Researcher: The target is Transmembrane protein 256 homolog, from Pentapetalae: MPLSPLLPRPKLKRNQAMNPRLWHKVAAISGIAALGLGTYGSHGFKPNDPTYKQVWQTASLYHLVHTAALLAAPLTKHPNIFGGLLTAGIMAFSGTCYVVAYLEDRSYSRLAPFGGFAFIGAWASLLF

The starting binder is a nanobody, numbered sequentially along its chain: EVQLVESGGGLVQAGGSLRLSCVASGITFGGSTNAWYRQPPGNERDWVATIEDDDTNYADSVKGRFTVSRDNAKNTLYLQMNSLEPEDTATYYCWDQQHQIWGQGTLVTVSS

Where do they meet?

Modeller: At the target's loop residues Lys46, Pro47, Asn48 and Asp49, and its helical residues Pro50, Thr51, Lys53 and Gln54. The binder's Thr33, Ala35, Thr50 and Trp95 surround target Pro50. In its framework, Tyr37 hydrogen-bonds to target Asp49, and Trp47 lies against target Asn48 and Asp49. Every structure and binding outcome here comes from computation, with nothing measured.

Researcher: Binder Thr50, in CDR2, hydrogen-bonds to the backbone of target Asn48 and rests against target Pro50. What does Thr50→Asp do?

Modeller: Predicted affinity falls, and the binder can no longer be placed reliably. A negative charge may be costly so close to backbone carbonyls and target Asp49.

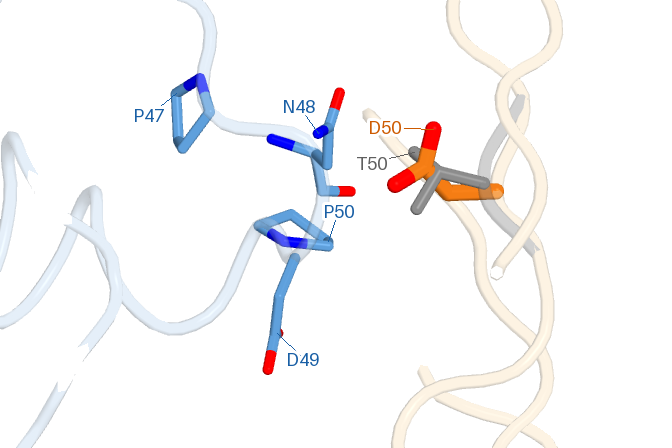
Thr50→Asp laid onto the earlier pose near target Asn48, Asp49 and Pro50, with the old side chain gray, the new one orange and target residues blue. In every panel, a dashed line is a polar contact in that particular model; the discussion ignores those that don't recur across predictions.

Researcher: Binder Ala35, in CDR1, also touches target Pro50. What about Ala35→Val?

Modeller: That variant ranks lower, with no dependable binding position. The proline ring probably leaves room for alanine's methyl group but little more.

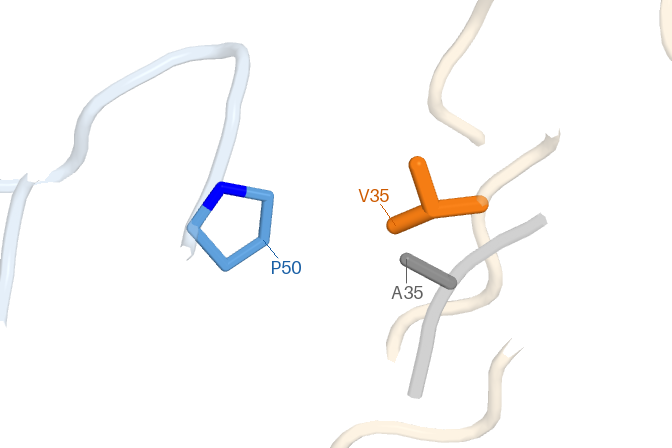
Ala35→Val beside target Pro50.

Researcher: Suppose Thr50→Leu changes the binder's contact with target Asn48 and Pro50.

Modeller: It is predicted to diminish binding, and the docking becomes uncertain. Leucine is larger and has no hydroxyl, so it may crowd the proline while offering the backbone no partner.

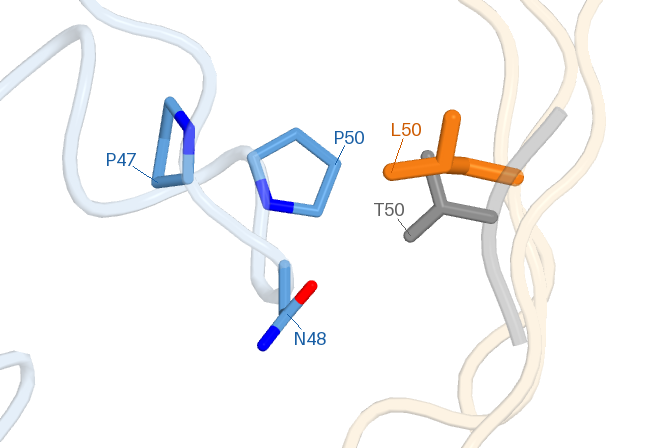
Thr50→Leu with target Pro47, Asn48 and Pro50.

Researcher: How about Thr50→Asn together with Asn57→His? Binder Asn57, also in CDR2, only grazes target Asn48.

Modeller: The modelled interaction gets weaker, and no trustworthy arrangement emerges. Asparagine can donate hydrogen bonds, but perhaps not with threonine's geometry. The histidine could equally be responsible.

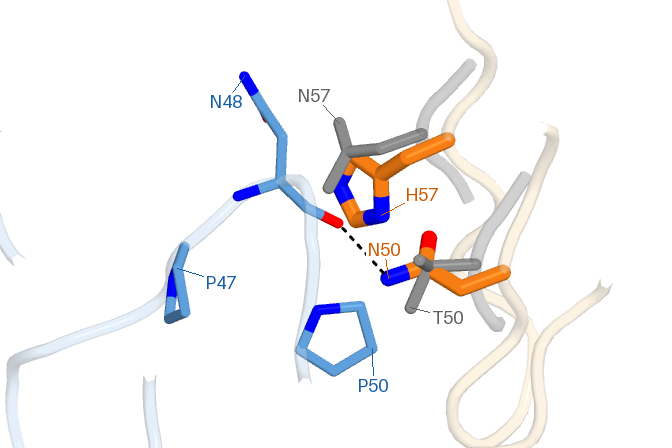
Thr50→Asn and Asn57→His near target Pro47, Asn48 and Pro50.

Researcher: In the binder's CDR3, Trp95 lies against target Pro50 and Thr51, while Gln97 brushes target Pro50 and Lys53. What happens with Trp95→Lys and Gln97→Val?

Modeller: The pair ranks lower and leaves the binder's position in doubt. Trading a broad aromatic face for a flexible, charged chain plausibly costs packing, though neither mutation is seen alone.

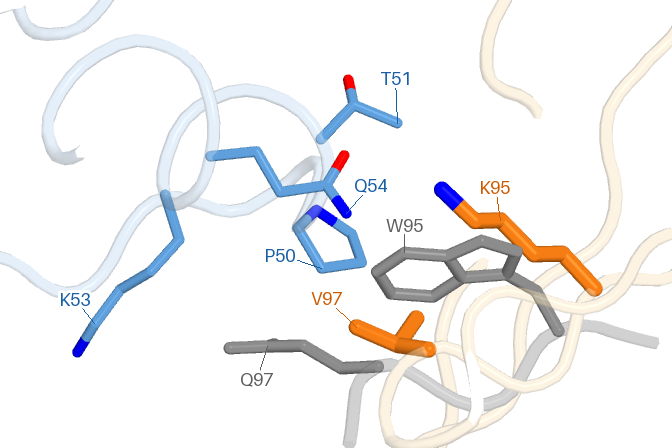
Trp95→Lys and Gln97→Val with target Pro50, Thr51, Lys53 and Gln54.

Researcher: Binder Phe29, in CDR1, has no lasting contact with the target. What comes of Phe29→Leu?

Modeller: Predicted affinity stays about the same. Leucine also stays clear of the target, so this looks like a tolerated hydrophobic exchange outside the interface.

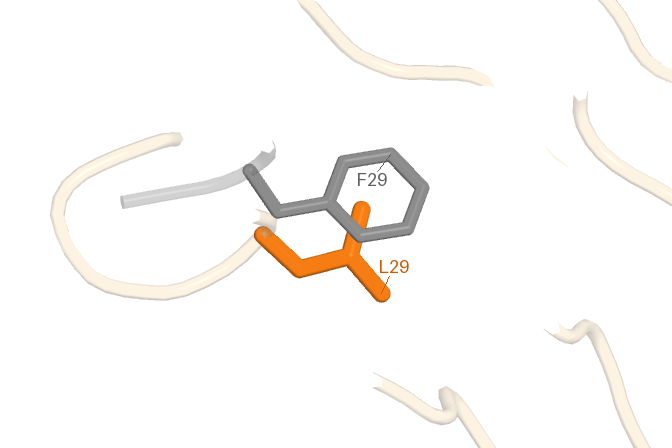
Phe29→Leu, with no target residue close enough to be drawn.

Researcher: Binder Thr33, in the same loop, sits against target Pro50. And Thr33→Ile?

Modeller: The ranking hardly moves. Isoleucine keeps the proline contact, and binder Gln100 settles against target Gln54. Threonine's hydroxyl seems dispensable here, while extra hydrophobic surface earns nothing evident.

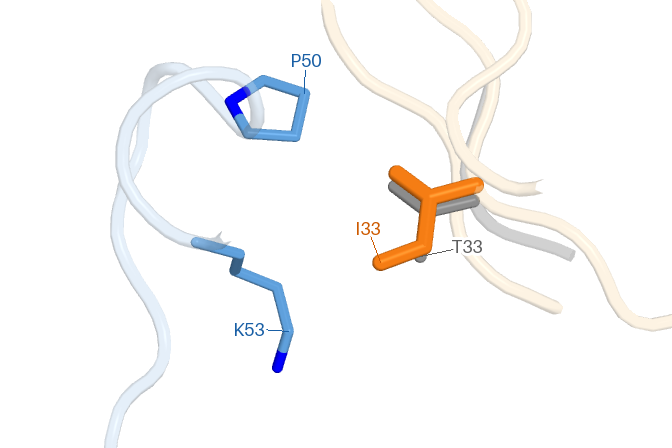
Thr33→Ile near target Pro50 and Lys53.

Researcher: What if Thr50→Gly removes the binder side chain that meets target Asn48 and Pro50?

Modeller: Predicted affinity falls, and the complex is poorly defined. Glycine cannot crowd anything, so the likely cost is lost packing and hydrogen bonding, or a looser backbone.

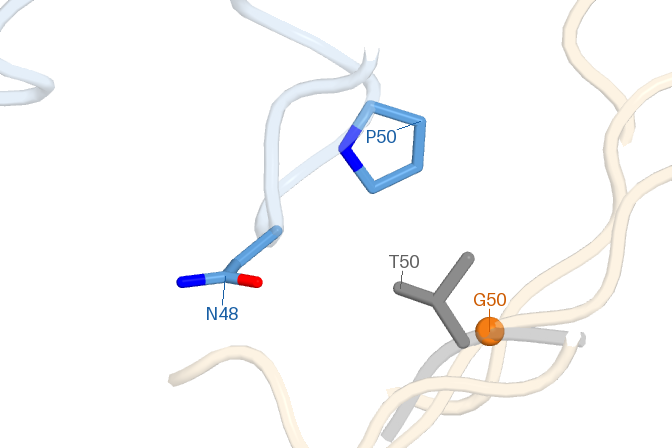
Thr50→Gly beside target Asn48 and Pro50.

Researcher: And Thr50→Ser, at that same contact with target Asn48 and Pro50?

Modeller: It ranks about level with the starting design, still the best design so far. Serine touches the proline, although the hydrogen bond to Asn48 no longer shows. A small side chain with a hydroxyl seems to suit this spot, but that particular bond cannot be the whole explanation.

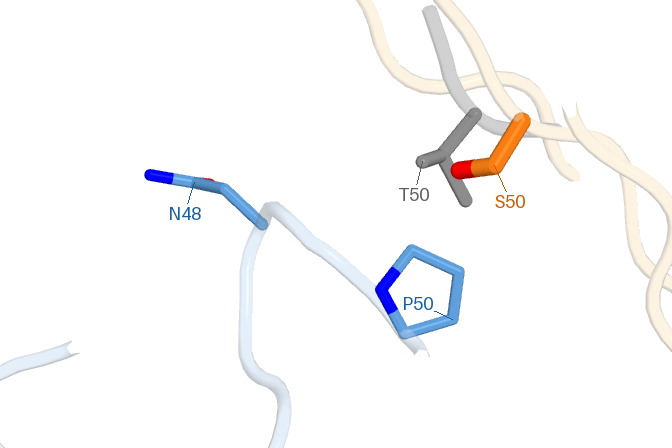
Thr50→Ser beside target Asn48 and Pro50.

Researcher: Take Thr50→Ala with Gln100→Asn. Besides threonine's contacts with target Asn48 and Pro50, this affects a CDR3 glutamine that skims target Gln54.

Modeller: Together they are predicted to diminish binding, with no settled placement. Alanine lacks the hydroxyl that serine and threonine share, which may matter, but shortening binder residue 100 could contribute too.

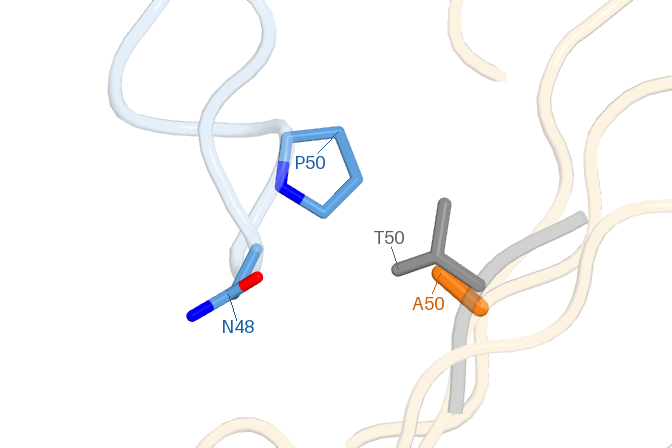
Thr50→Ala near target Asn48 and Pro50.

Researcher: Binder Ala35 and Trp95 both meet target Pro50, and the tryptophan also meets target Thr51. How do Ala35→Thr and Trp95→Tyr fare?

Modeller: The modelled interaction gets weaker and its geometry is unresolved. Threonine is branched like the valine tried at 35 and may crowd the same space, while tyrosine offers a smaller ring system. Their effects cannot be separated.

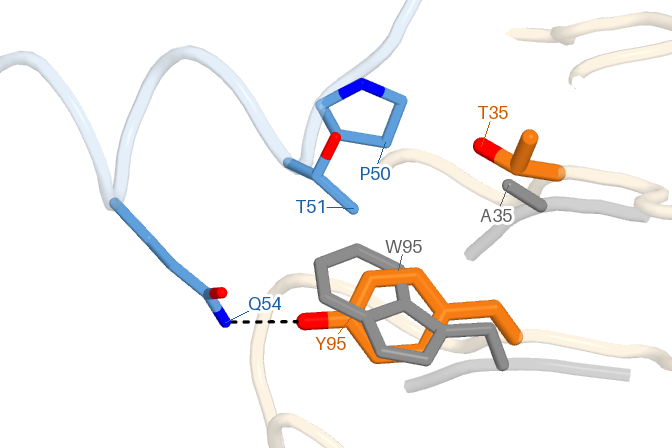
Ala35→Thr and Trp95→Tyr with target Pro50, Thr51 and Gln54.

Researcher: What about Gln100→Leu, at the binder's faint contact with target Gln54?

Modeller: Predicted affinity rises, making this the best design so far. Leucine still only skims Gln54. Elsewhere, binder Gln97 comes to rest against target Pro50, and binder Trp95 loses its contact with that proline. CDR3 may be settling differently, but the contacts give no clear reason for the gain.

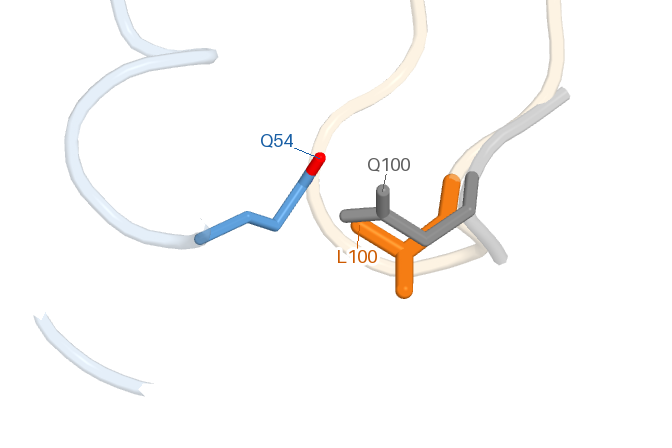
Gln100→Leu near target Gln54.

Researcher: With Leu100 carried forward, what does Asn57→Pro do where the binder grazes target Asn48?

Modeller: It is predicted to boost binding, and Pro57 joins Leu100 in the best design so far. The ring makes fuller contact with Asn48. Proline also restricts the backbone, which may hold this end of CDR2 in a suitable shape.

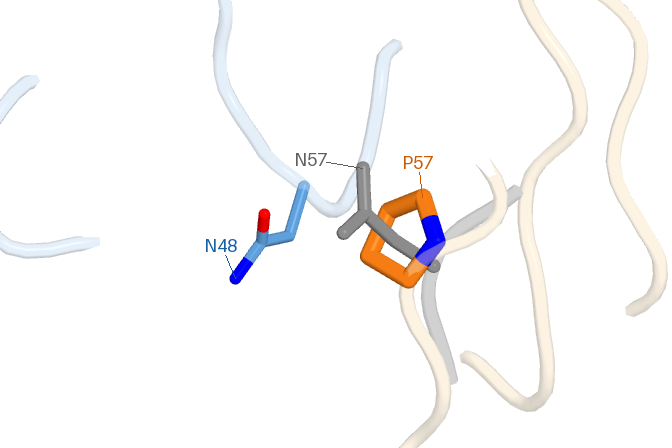
Asn57→Pro beside target Asn48.

Researcher: On that design, consider Thr50→Asn with Glu52→Trp. Binder Thr50 meets target Asn48 and Pro50, while Glu52, in CDR2, makes no persistent contact.

Modeller: The variant ranks far lower, without a credible docked position. Both variants with asparagine at binder position 50 lose ground, which casts suspicion on it. Each has a second mutation, however, and a bulky tryptophan could well obstruct the target's loop.

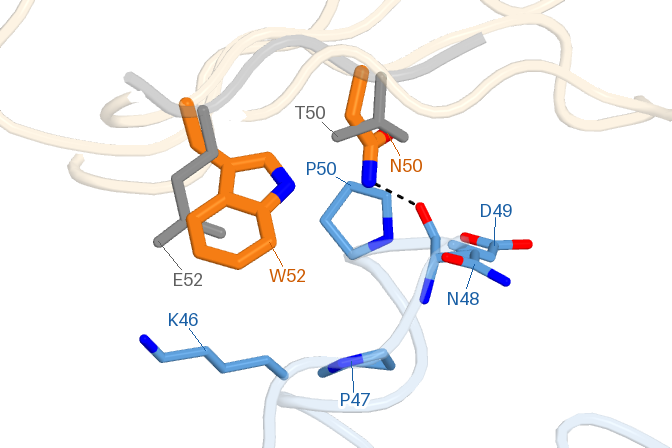
Thr50→Asn and Glu52→Trp along target Lys46 to Pro50.

Researcher: How does Thr50→Val fare against target Asn48 and Pro50?

Modeller: Predicted affinity falls sharply, and the binder's placement is unreliable. Valine has nearly threonine's shape, with a methyl in place of the hydroxyl. Set beside the tolerated serine, this suggests that the hydroxyl matters more than the branched shape.

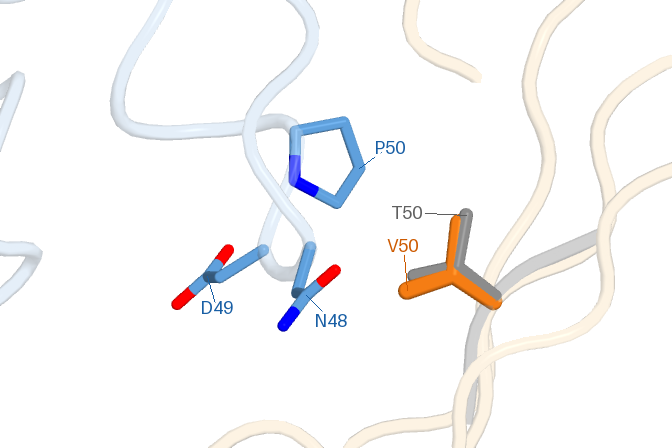
Thr50→Val laid onto the earlier pose near target Asn48, Asp49 and Pro50.

Researcher: And Thr33→Trp, where the binder's threonine leans on target Pro50?

Modeller: The modelled interaction gets much weaker, with no convincing fit. Isoleucine is accepted here, so the trouble is probably the size of the rigid indole rather than its hydrophobicity.

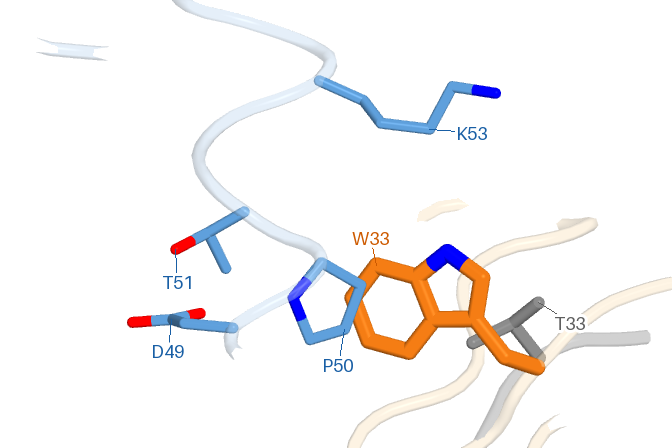
Thr33→Trp laid onto the earlier pose among target Asp49, Pro50, Thr51 and Lys53.

Researcher: What does Thr50→Asp do to the contact with target Asn48 and Pro50 now that the binder has Pro57 and Leu100?

Modeller: It ranks far below the best design so far, and again the docking is doubtful. Those two gains do not offset what looks like a misplaced charge at a position that prefers a small hydroxyl.

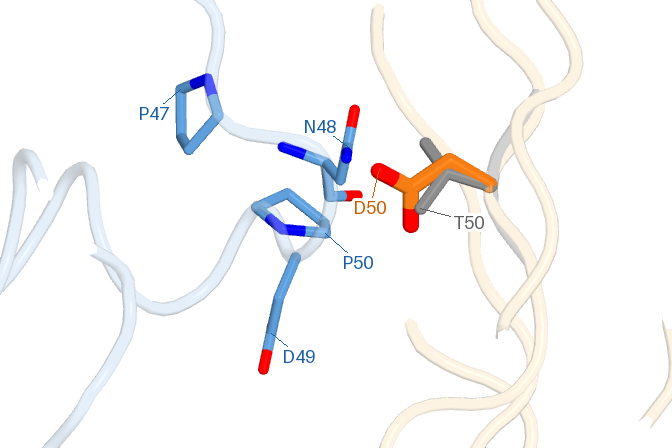
Thr50→Asp laid onto the earlier pose beside target Pro47, Asn48, Asp49 and Pro50.

Researcher: What about Thr33→Ser, at the binder's CDR1 contact with target Pro50?

Modeller: Predicted affinity is essentially unchanged, and the mutation is not kept. Serine hardly reaches the proline, while binder Gln97 gains contact with target Lys53. Either close packing from position 33 contributes little, or the new contact compensates.

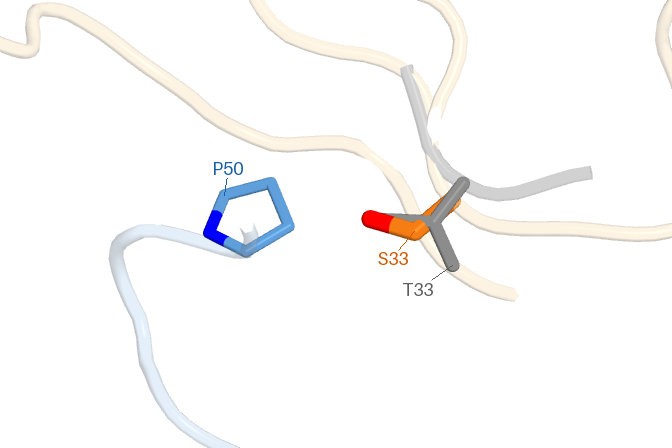
Thr33→Ser near target Pro50.

Researcher: Consider Thr33→Glu with Glu52→Arg. Binder Thr33 touches target Pro50, and Glu52 has no steady partner on the target.

Modeller: The pair is predicted to boost binding, and both are kept. Glu33 gives up the proline contact and forms a salt bridge with target Lys53. Arg52 lies along target Lys46 and hydrogen-bonds to the backbone of Lys46 and Pro47. Binder Asp54 also gains a salt bridge with target Lys46, and binder Gln97 meets target Lys53.

Arginine beside lysine may seem odd, but its guanidinium suits backbone carbonyls, while the lysine's charge is met by aspartate. The gain probably reflects this wider polar network, though neither mutation can take the credit alone.

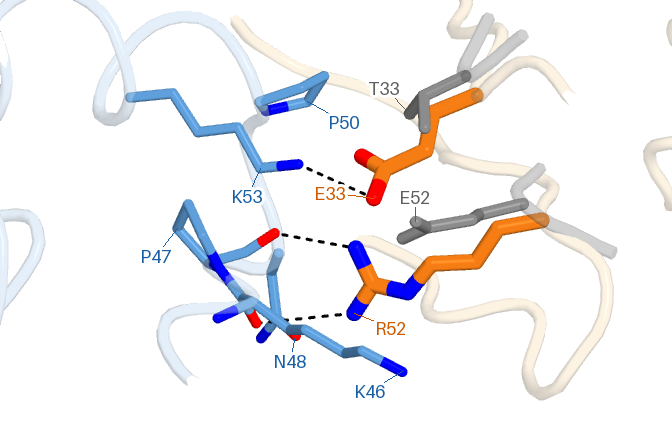
Thr33→Glu and Glu52→Arg with target Lys46, Pro47, Asn48, Pro50 and Lys53.

Researcher: Which design comes out best overall?

Modeller: The one carrying Thr33→Glu, Glu52→Arg, Asn57→Pro and Gln100→Leu. It ranks far higher than the start, and its interface is predicted with moderate confidence.

Its sequence is: EVQLVESGGGLVQAGGSLRLSCVASGITFGGSENAWYRQPPGNERDWVATIRDDDTPYADSVKGRFTVSRDNAKNTLYLQMNSLEPEDTATYYCWDQQHLIWGQGTLVTVSS

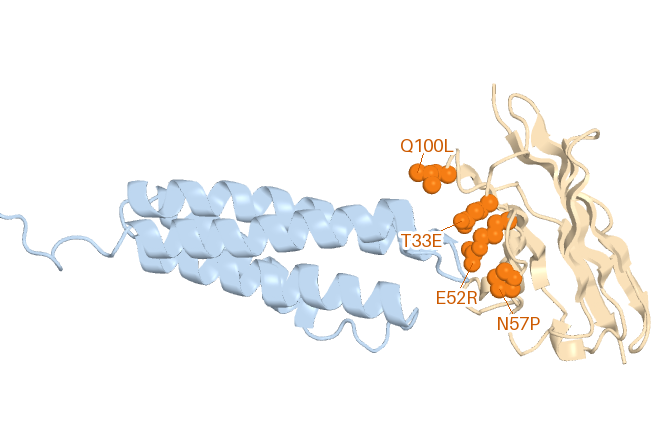
The whole final complex, with the target pale blue, the binder pale orange and side chains that differ from the start as orange spheres.

Researcher: So what does this target want from a binder?

Modeller: The predictions favor a close fit around target Asn48, Asp49 and Pro50, with charge pairing on either side. At the center, they favor a small hydroxyl side chain at binder position 50, threonine or serine, and alanine at 35. The binder's framework Tyr37 and Trp47 hydrogen-bond to target Asp49 and the Asn48 backbone respectively, and its Trp95 and Trp102 cover target Thr51, although none of these aromatics is varied alone. Binder Gln97 rests against target Pro50 and Lys53.

Around that center, they favor acidic residues at binder positions 33 and 54 facing target Lys53 and Lys46, with arginine at 52 reaching the loop's backbone, a combination supported only as a whole. Proline is preferred at binder position 57, against target Asn48, and leucine at 100, for reasons that remain unclear.

They disfavor aspartate, glycine or a purely hydrophobic side chain at binder position 50, branching at 35 and a bulky aromatic at 33. The space around the target's Pro50 appears to reward small, well-matched side chains over added bulk.